# Designing a nanobody against an MmcQ-like protein

How do you grip a surface covered in negative charge? This site on an MmcQ-like protein from Actinomycetes is built mostly of helices and loops, with glutamates and aspartates surrounding a few hydrophobic side chains. Covering a carboxylate strips away its water, and a binder has to repay that cost.

The target sequence is: MTDRPDVPDPWIDRLDATLTAFPECYQERAWTGVRWSVRGSTVAHVFGGEDGRFRITFRAEPDELHALEHLGEPYFRAGWGANVVGMLLAEGTDWQELTELLTDSYCIQAPGALAALVERGPAEMSSDR

The starting nanobody is: QLQLVESGGGLVQPGGSLRLSCEASGFTIAGFKMAWYRQAPGKQRELVAFIFASGSAHYADSVKGRFTISRDNAKNTVYLQMNSLRPEDTAIYYCAKLVWDAGGRASWYWGKGTPVTVSS

Backbone model:
Amino acid sequence: MTDRPDVPDPWIDRLDATLTAFPECYQERAWTGVRWSVRGSTVAHVFGGEDGRFRITFRAEPDELHALEHLGEPYFRAGWGANVVGMLLAEGTDWQELTELLTDSYCIQAPGALAALVERGPAEMSSDR
Amino acid sequence: QLQLVESGGGLVQPGGSLRLSCEASGFTIAGFKMAWYRQAPGKQRELVAFIFASGSAHYADSVKGRFTISRDNAKNTVYLQMNSLRPEDTAIYYCAKLVWDAGGRASWYWGKGTPVTVSS
Repeated sequence: MTDRPDVPDPWIDRLDATLTAFPECYQERAWTGVRWSVRGSTVAHVFGGEDGRFRITFRAEPDELHALEHLGEPYFRAGWGANVVGMLLAEGTDWQELTELLTDSYCIQAPGALAALVERGPAEMSSDR
Repeated sequence: QLQLVESGGGLVQPGGSLRLSCEASGFTIAGFKMAWYRQAPGKQRELVAFIFASGSAHYADSVKGRFTISRDNAKNTVYLQMNSLRPEDTAIYYCAKLVWDAGGRASWYWGKGTPVTVSS
């Protein structure tokens, strides 16, 4: 097994506080690193790579995935054609930016009823349009 | 009803500057990430700039260093300052917001666009 660094506990704790605040979202161990899931669907997965860098992967809709991939680092496509995007994590990571993206990933992966509890967006989402 | 209204486009010489505005109504931008896209004739829309609710901004390589996206939450407005304009920047520029349906599916909601022509 090639050495992959363990994700620092403070980062896991921060991610856990964010992710487990979503309805029915729970932490579980992965073969590498830690993941968070809702009803069996993975919302986020944080792990160390063989390059010594840390990363978190999450879901994005195709248009958002395209936008993030186009921006380049810290974003990358973790794809095999899937809707999975990655973000490299470092000391300078913008955690508010990441929280916005993880909220989107949760809403994609969760059943509509649970996602609706989080997607309190502009009036157009609750209007009859 | 959600609306995004772009303005500030026009005809400008290469090397010139324009400031685009996107005024939002029907929602407050403060909690949402916003984007600028552009579409040149015969081409697909492409990302220009992306700004998170926190104010963190990201740019396509083709505009990095020349364009600045910003937000004024009090005015419910997003801006794109475009400097050192080139003929290849000629496009219709669109303000965009991700919207989510009840099933959790996201899509971009687009403004009407504002045309920018950079003519030598």

Numbering runs sequentially along each chain rather than following an antibody scheme. Every structure here is computed, so every effect on binding is a prediction, not a measurement. Each trial mutates the current lead, the best nanobody so far, within its binding loops CDR1, CDR2 and CDR3.

## Trial 1: F52Q

If we make F52Q, would you call the result a stronger or weaker binder? Much weaker, by prediction. In CDR2, the binder's Phe52 rests against target Glu97 and Leu101, and with glutamine there, no reliable binding pose emerges. A flexible amide probably cannot replace a broad ring lying over a leucine and the carbon stem of a glutamate.

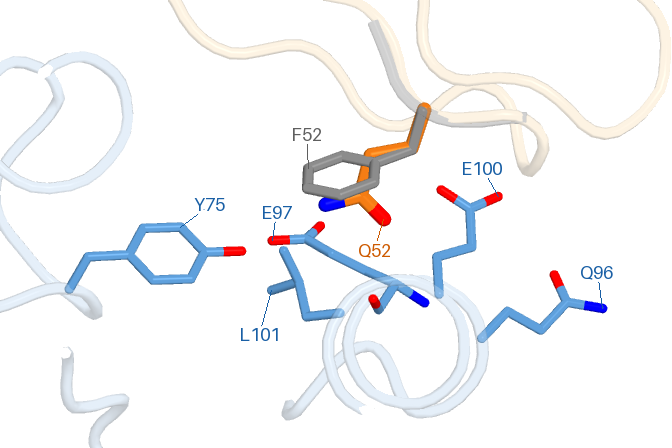
F52Q is overlaid on the earlier pose, with the old side chain gray, the new one orange and target residues, including Glu97 and Leu101, blue. Here and below, any dashes link polar atoms that lie close in one sampled model; only those that persist from model to model count as bonds in the text.

## Trial 2: K33S/R105T/A106G

What's the verdict on K33S/R105T/A106G? Unfavourable, with far weaker predicted binding. The binder's Lys33, in CDR1, forms salt bridges with target Glu64 and Asp104. In CDR3, Ala106 sits against target Glu61, which Arg105 only grazes. The variant cannot be placed with confidence. Serine is short and neutral, so lost salt bridges are a likely cause, though the three mutations cannot be separated.

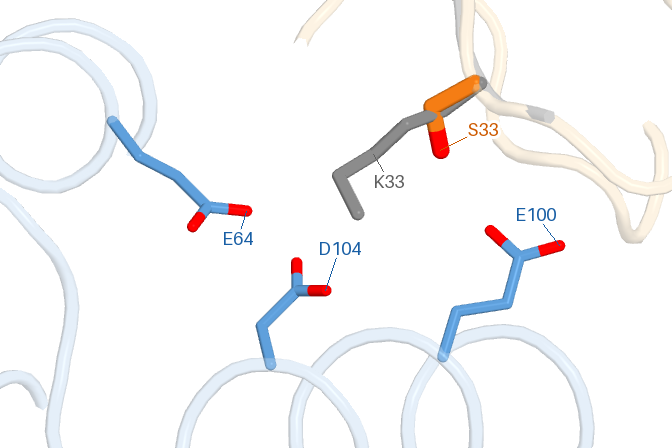
K33S is overlaid on the earlier pose beside target Glu64, Glu100 and Asp104.

## Trial 3: F52L

Would the F52L variant outcompete the current lead? No, it is predicted to lose badly. Leucine keeps the position hydrophobic, yet the contact with target Glu97 and Leu101 gives way to an uncertain pose. The ring's size and flat shape seem to matter as well as its greasiness.

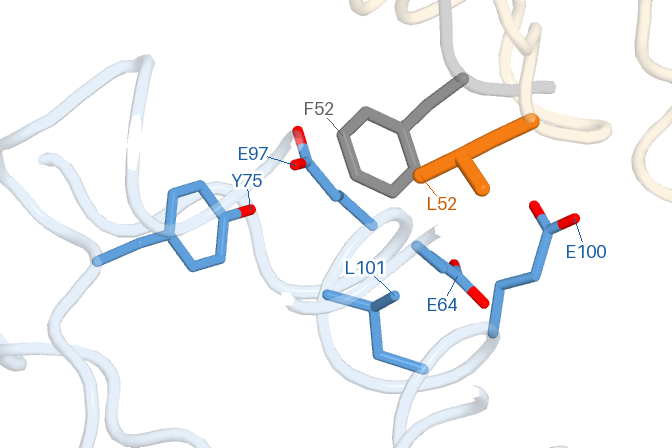
F52L is shown with target Tyr75, Glu97, Glu100 and Leu101.

## Trial 4: S54N/S56R/L98K

Is S54N/S56R/L98K predicted to be the better binder? No, far worse. In the current lead, Ser54 touches target Gln96, Ser56 hydrogen-bonds to target Glu97, and Leu98 lies against target Glu64. The variant has no dependable pose, which suggests that simply adding positive charge is not enough on an acidic surface.

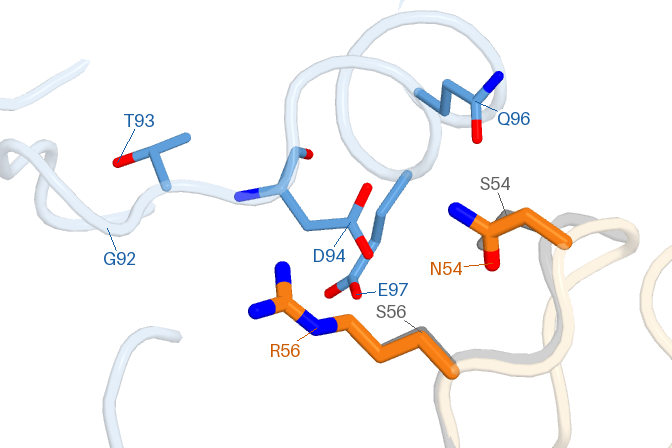
S54N/S56R is overlaid on the earlier pose near target Asp94, Gln96 and Glu97.

## Trial 5: F52I/S56R/L98I

Does F52I/S56R/L98I leave the target bound more firmly? No, much less firmly in the model. The original residues meet target Glu97, Leu101 and Glu64, while their replacements yield no convincing complex. Removing the binder's Phe52 ring may be enough to explain this, but the other mutations could contribute.

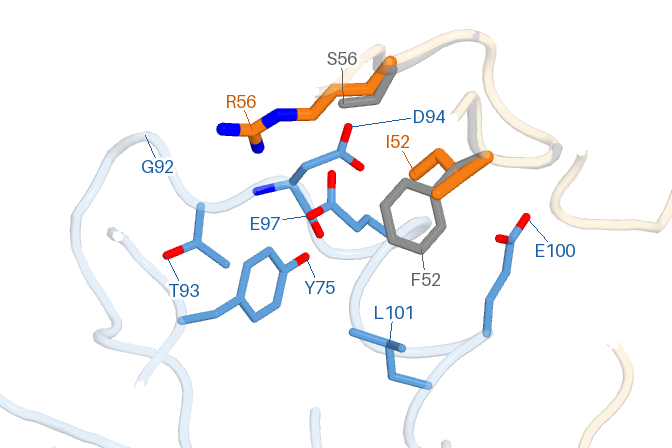
F52I/S56R is overlaid on the earlier pose near target Asp94, Glu97 and Leu101.

## Trial 6: K33S/H58K/R105D

With K33S/H58K/R105D, would you expect a stronger or weaker binder? The prediction is far weaker. The binder gives up Lys33 with its salt bridges, and His58, which touches target Leu71 and hydrogen-bonds to target Glu97. It also gains an acid at a position near target Glu61. No clear pose results, perhaps through both lost attraction and added repulsion.

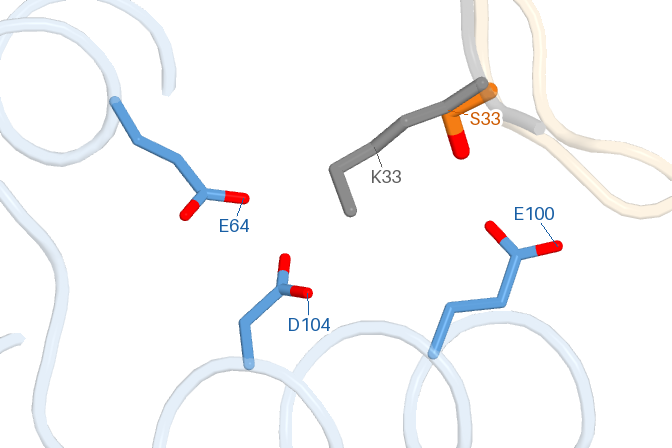
K33S is superimposed on the earlier pose with target Glu64, Glu100 and Asp104.

## Trial 7: S54R

What's the verdict on S54R alone? Unfavourable: predicted binding weakens, though less steeply than in the earlier trials. The binder's small Ser54 fits against target Gln96, whereas the arginine variant cannot be reliably positioned. Bulk may be unwelcome here.

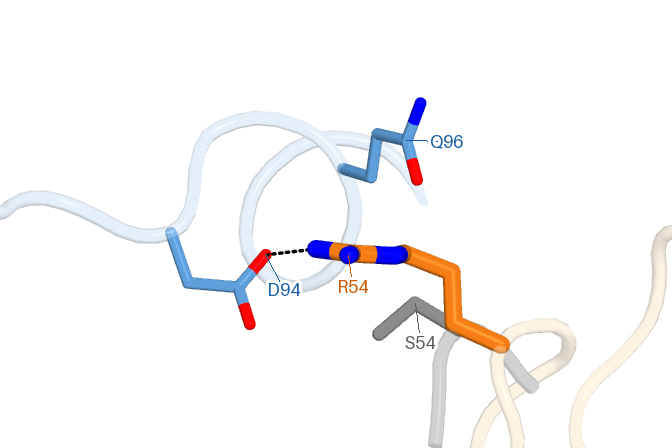
S54R is shown beside target Asp94 and Gln96.

## Trial 8: S54D/S56Q/Y59F

Would S54D/S56Q/Y59F win a contest with the current lead? No, it is expected to lose by a wide margin. The binder's two serines contact target Gln96 and Glu97, and its Tyr59 just brushes target Leu71. The variant's pose is unresolved. Aspartate may be repelled by nearby acids, or both replacements for serine may be too large. The starting design remains the current lead.

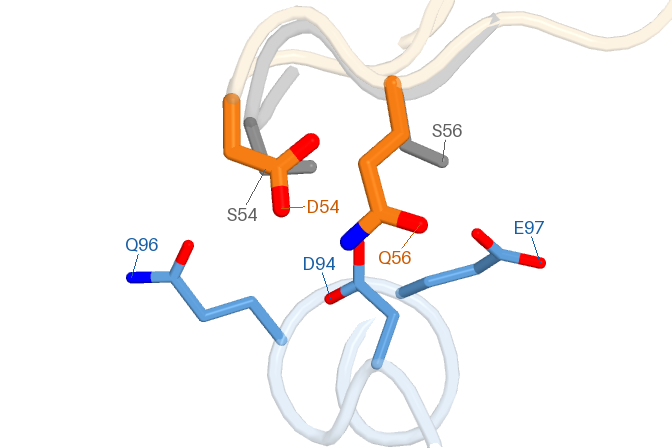
S54D/S56Q is overlaid on the earlier pose near target Asp94, Gln96 and Glu97.

## Trial 9: K33R/A53S/H58R

Is K33R/A53S/H58R predicted to bind better? Yes, and it becomes the current lead. The binder's Arg33 keeps the salt bridges to target Glu64 and Asp104 and also reaches Leu101. Its Ser53 retains a backbone hydrogen bond to target Glu100 and adds one through its hydroxyl. Its Arg58 turns the hydrogen bond with target Glu97 into a salt bridge, and extends from Leu71 onto Pro74 and Tyr75.

Each mutation preserves a contact and builds on it, so none can take sole credit. Arginine plausibly suits this surface because its flat, charged tip pairs with carboxylates while the side chain lies along hydrophobic neighbours.

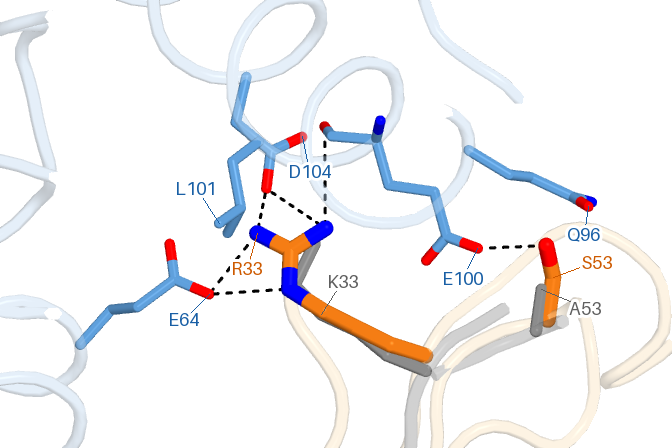
K33R/A53S is shown with target Glu64, Glu100, Leu101 and Asp104.

## Trial 10: F32H/R33P/R58K

Does F32H/R33P/R58K hold the target more firmly than the current lead does? No, the computed grip is far weaker. The binder's Phe32, now against target Arg120, is replaced along with both new arginines, and no trustworthy pose remains. Proline cannot form salt bridges and may distort the backbone, while lysine keeps the charge without the flat tip. The individual effects are hidden.

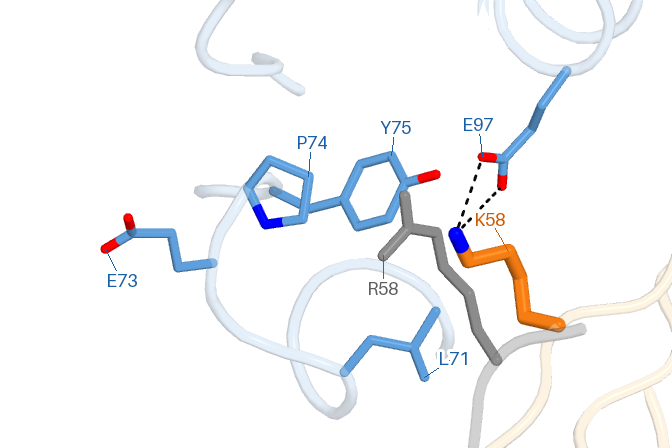
R58K is shown with target Leu71, Pro74, Tyr75 and Glu97.

## Trial 11: F32H

If F32H is made by itself, is the binder stronger or weaker? Stronger, by prediction, and the mutation is carried forward. Where phenylalanine leans on target Arg120, histidine hydrogen-bonds to the backbone of target Pro122 and touches both Pro122 and Glu124. Elsewhere, the binder's Trp108 gains hydrogen bonds with target Asp63. A polar ring appears to suit this target loop, which points to the arginine replacements as the trouble in the previous trial.

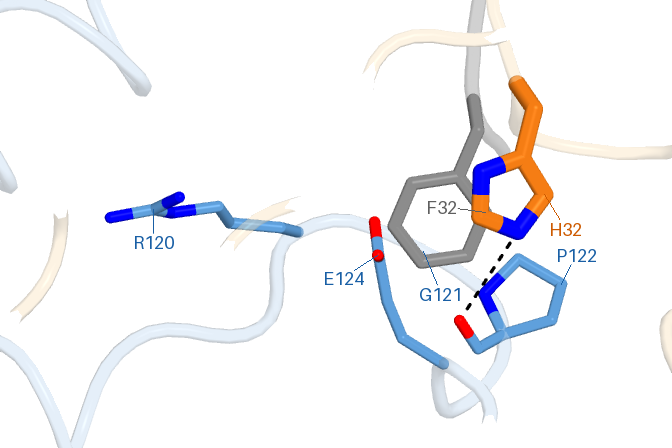
F32H is shown with target Arg120, Gly121, Pro122 and Glu124.

## Trial 12: H32F/R33S/S53A

How would you judge H32F/R33S/S53A? Unfavourable, with a large drop in predicted binding. In the current lead, Arg33 pairs with target Glu64, Glu100 and Asp104, a cluster whose charge serine cannot offset. The other mutations remove side chains that hydrogen-bond to target Pro122 and Glu100. The variant has no settled pose, and all three losses may matter.

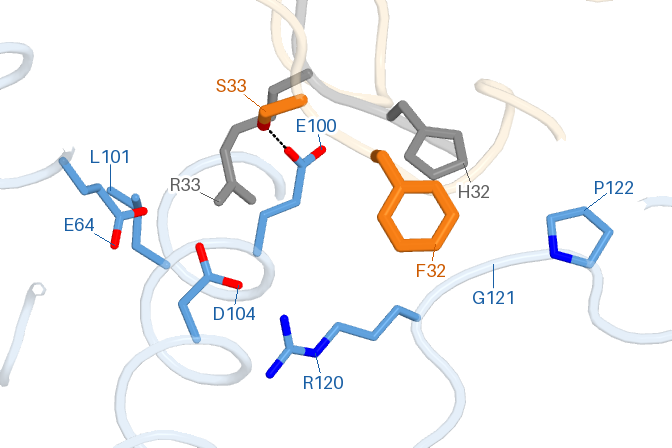
H32F/R33S is shown with target Glu64, Glu100, Asp104 and Pro122.

## Trial 13: A30S/R33K/R58H

Would A30S/R33K/R58H outcompete the current lead? No, it is predicted to fall far behind. The binder's Lys33 still bridges to target Glu64 and Asp104 and touches Glu100, but loses the salt bridge to Glu100 and the contact with Leu101. Its His58 keeps only target Leu71, letting go of Pro74, Tyr75 and Glu97. Its Ala30 only skims target Pro122, and Ser30 has no stable partner. Together, these changes suggest that arginine supplies reach and packing as well as charge.

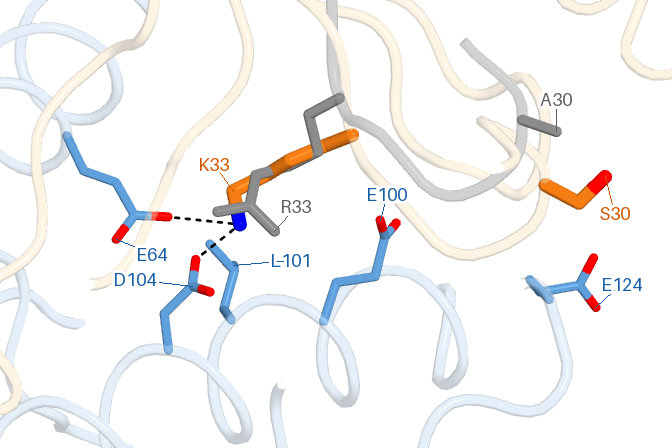
A30S/R33K is shown with target Glu64, Glu100, Leu101, Asp104 and Glu124.

## Trial 14: F27Y/W100Y/S107R

Is F27Y/W100Y/S107R predicted to be the better binder? Yes, far better, and it becomes the current lead. The binder's Trp100 lies against target Glu61, Asp104, Ile108, Arg120 and Glu124. Tyr100 covers less, but hydrogen-bonds to Asp104, stays against Arg120 and pairs backbone to backbone with Glu124. Binder Tyr27 trades a faint contact with target Met125 for packing against Glu124, and binder Arg107 settles against target Arg129.

The pose shifts too: binder Val99 meets target Glu124, binder Arg33 presses against target Glu64 and Glu100, and binder Leu98 leaves Glu64. The gain may come from this overall reseating, and cannot be assigned to one mutation.

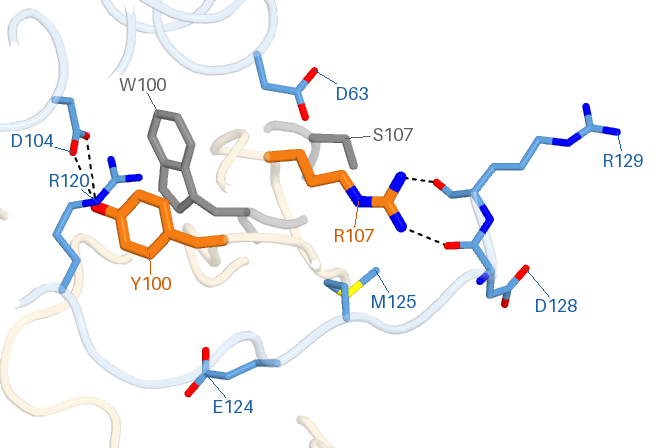
W100Y/S107R is shown with target Asp104, Arg120, Glu124 and Arg129.

## Trial 15: R33F/F52K/R58Y

Do you think R33F/F52K/R58Y binds the target more firmly? No, far less firmly, according to the prediction. Aromatic rings cannot reproduce the arginines' salt bridges to target Glu64, Glu97, Glu100 and Asp104, and lysine brings a charge to the position facing target Leu101. No credible pose is found, as might be expected when charged and hydrophobic roles are swapped.

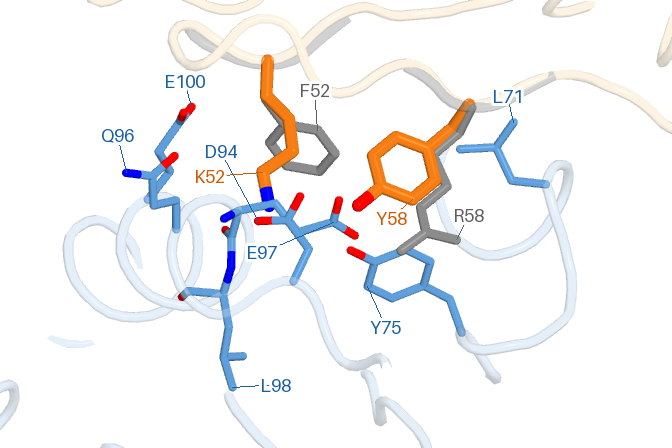
F52K/R58Y is overlaid on the earlier pose near target Leu71, Tyr75, Glu97 and Glu100.

## Trial 16: F52G/V99A/A106Y

Would you call F52G/V99A/A106Y stronger or weaker? Much weaker, as modelled. Glycine removes the ring covering target Glu97, Glu100 and Leu101, alanine trims the side chain against target Glu124 and Met125, and tyrosine adds bulk beside target Glu61. Without a reliable pose the cause is uncertain, though earlier trials make the missing ring a suspect.

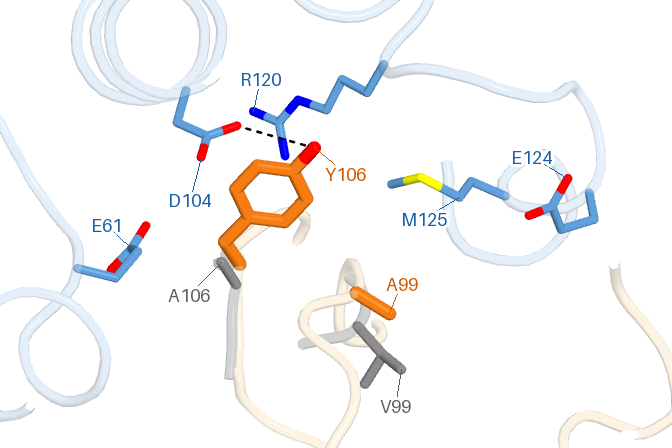
V99A/A106Y is shown with target Glu61, Glu124 and Met125.

## Trial 17: F52V

What's the verdict on F52V? Unfavourable, with much weaker predicted binding. Valine still touches target Glu97 but no longer reaches Glu100 or Leu101. The pose shifts, and binder Ser54 loses its backbone hydrogen bond to target Glu100. New contacts appear, including hydrogen bonds from binder Ser54 to target Asp94 and binder Arg58 to target Tyr75, but they apparently cannot make up for the ring.

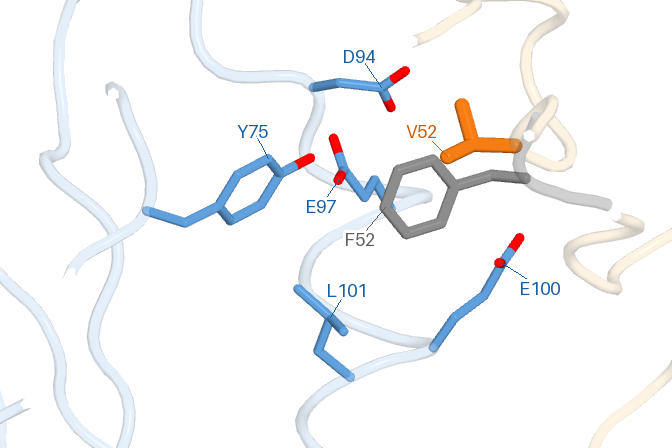
F52V is shown with target Tyr75, Asp94, Glu97, Glu100 and Leu101.

## The resulting design and what the target favours

The best design comes from trial 14 and carries F27Y/F32H/K33R/A53S/H58R/W100Y/S107R. It is predicted to bind far better than the start, with a confidently modelled interface.

Its sequence is: QLQLVESGGGLVQPGGSLRLSCEASGYTIAGHRMAWYRQAPGKQRELVAFIFSSGSARYADSVKGRFTISRDNAKNTVYLQMNSLRPEDTAIYYCAKLVYDAGGRARWYWGKGTPVTVSS

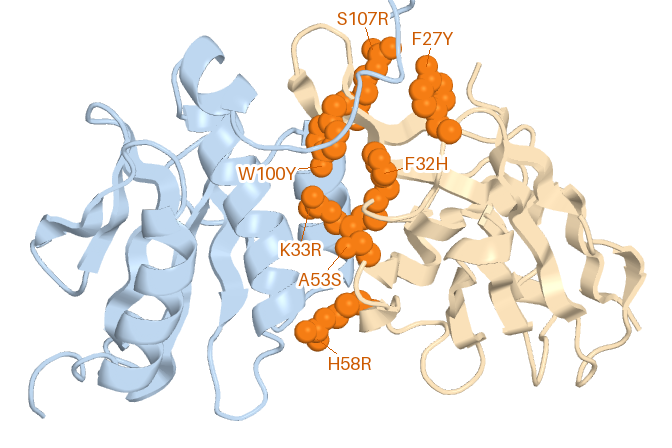
The whole complex is shown with the target pale blue, the binder pale orange and side chains that differ from the start as orange spheres.

So what does this target want? The predictions favour arginines at binder positions 33 and 58, the first among target Glu64, Glu100 and Asp104, the second pairing with target Glu97 while lying across Leu71, Pro74 and Tyr75. They also favour phenylalanine at binder position 52, over target Leu101. The binder's Leu47 and Phe50 cover target Ala67 and Leu71, though no trial tests them.

Around this core, the models favour small hydrogen-bonding serines at binder positions 53, 54 and 56, and Tyr27, Tyr100 and Arg107 as a group, with CDR3 bonding to the backbone of target Glu124 and Met125. The binder's His32 helps when introduced, although it is not among the main contacts after the pose shifts.

The predictions argue against smaller or polar replacements for the binder's Phe52, against giving up Arg33 or Arg58, and against larger side chains at positions 54 and 56, although much of that evidence comes from combined mutations. On this acidic surface, positive charge is expected to help most where the side chain both reaches a carboxylate and fits against its neighbours.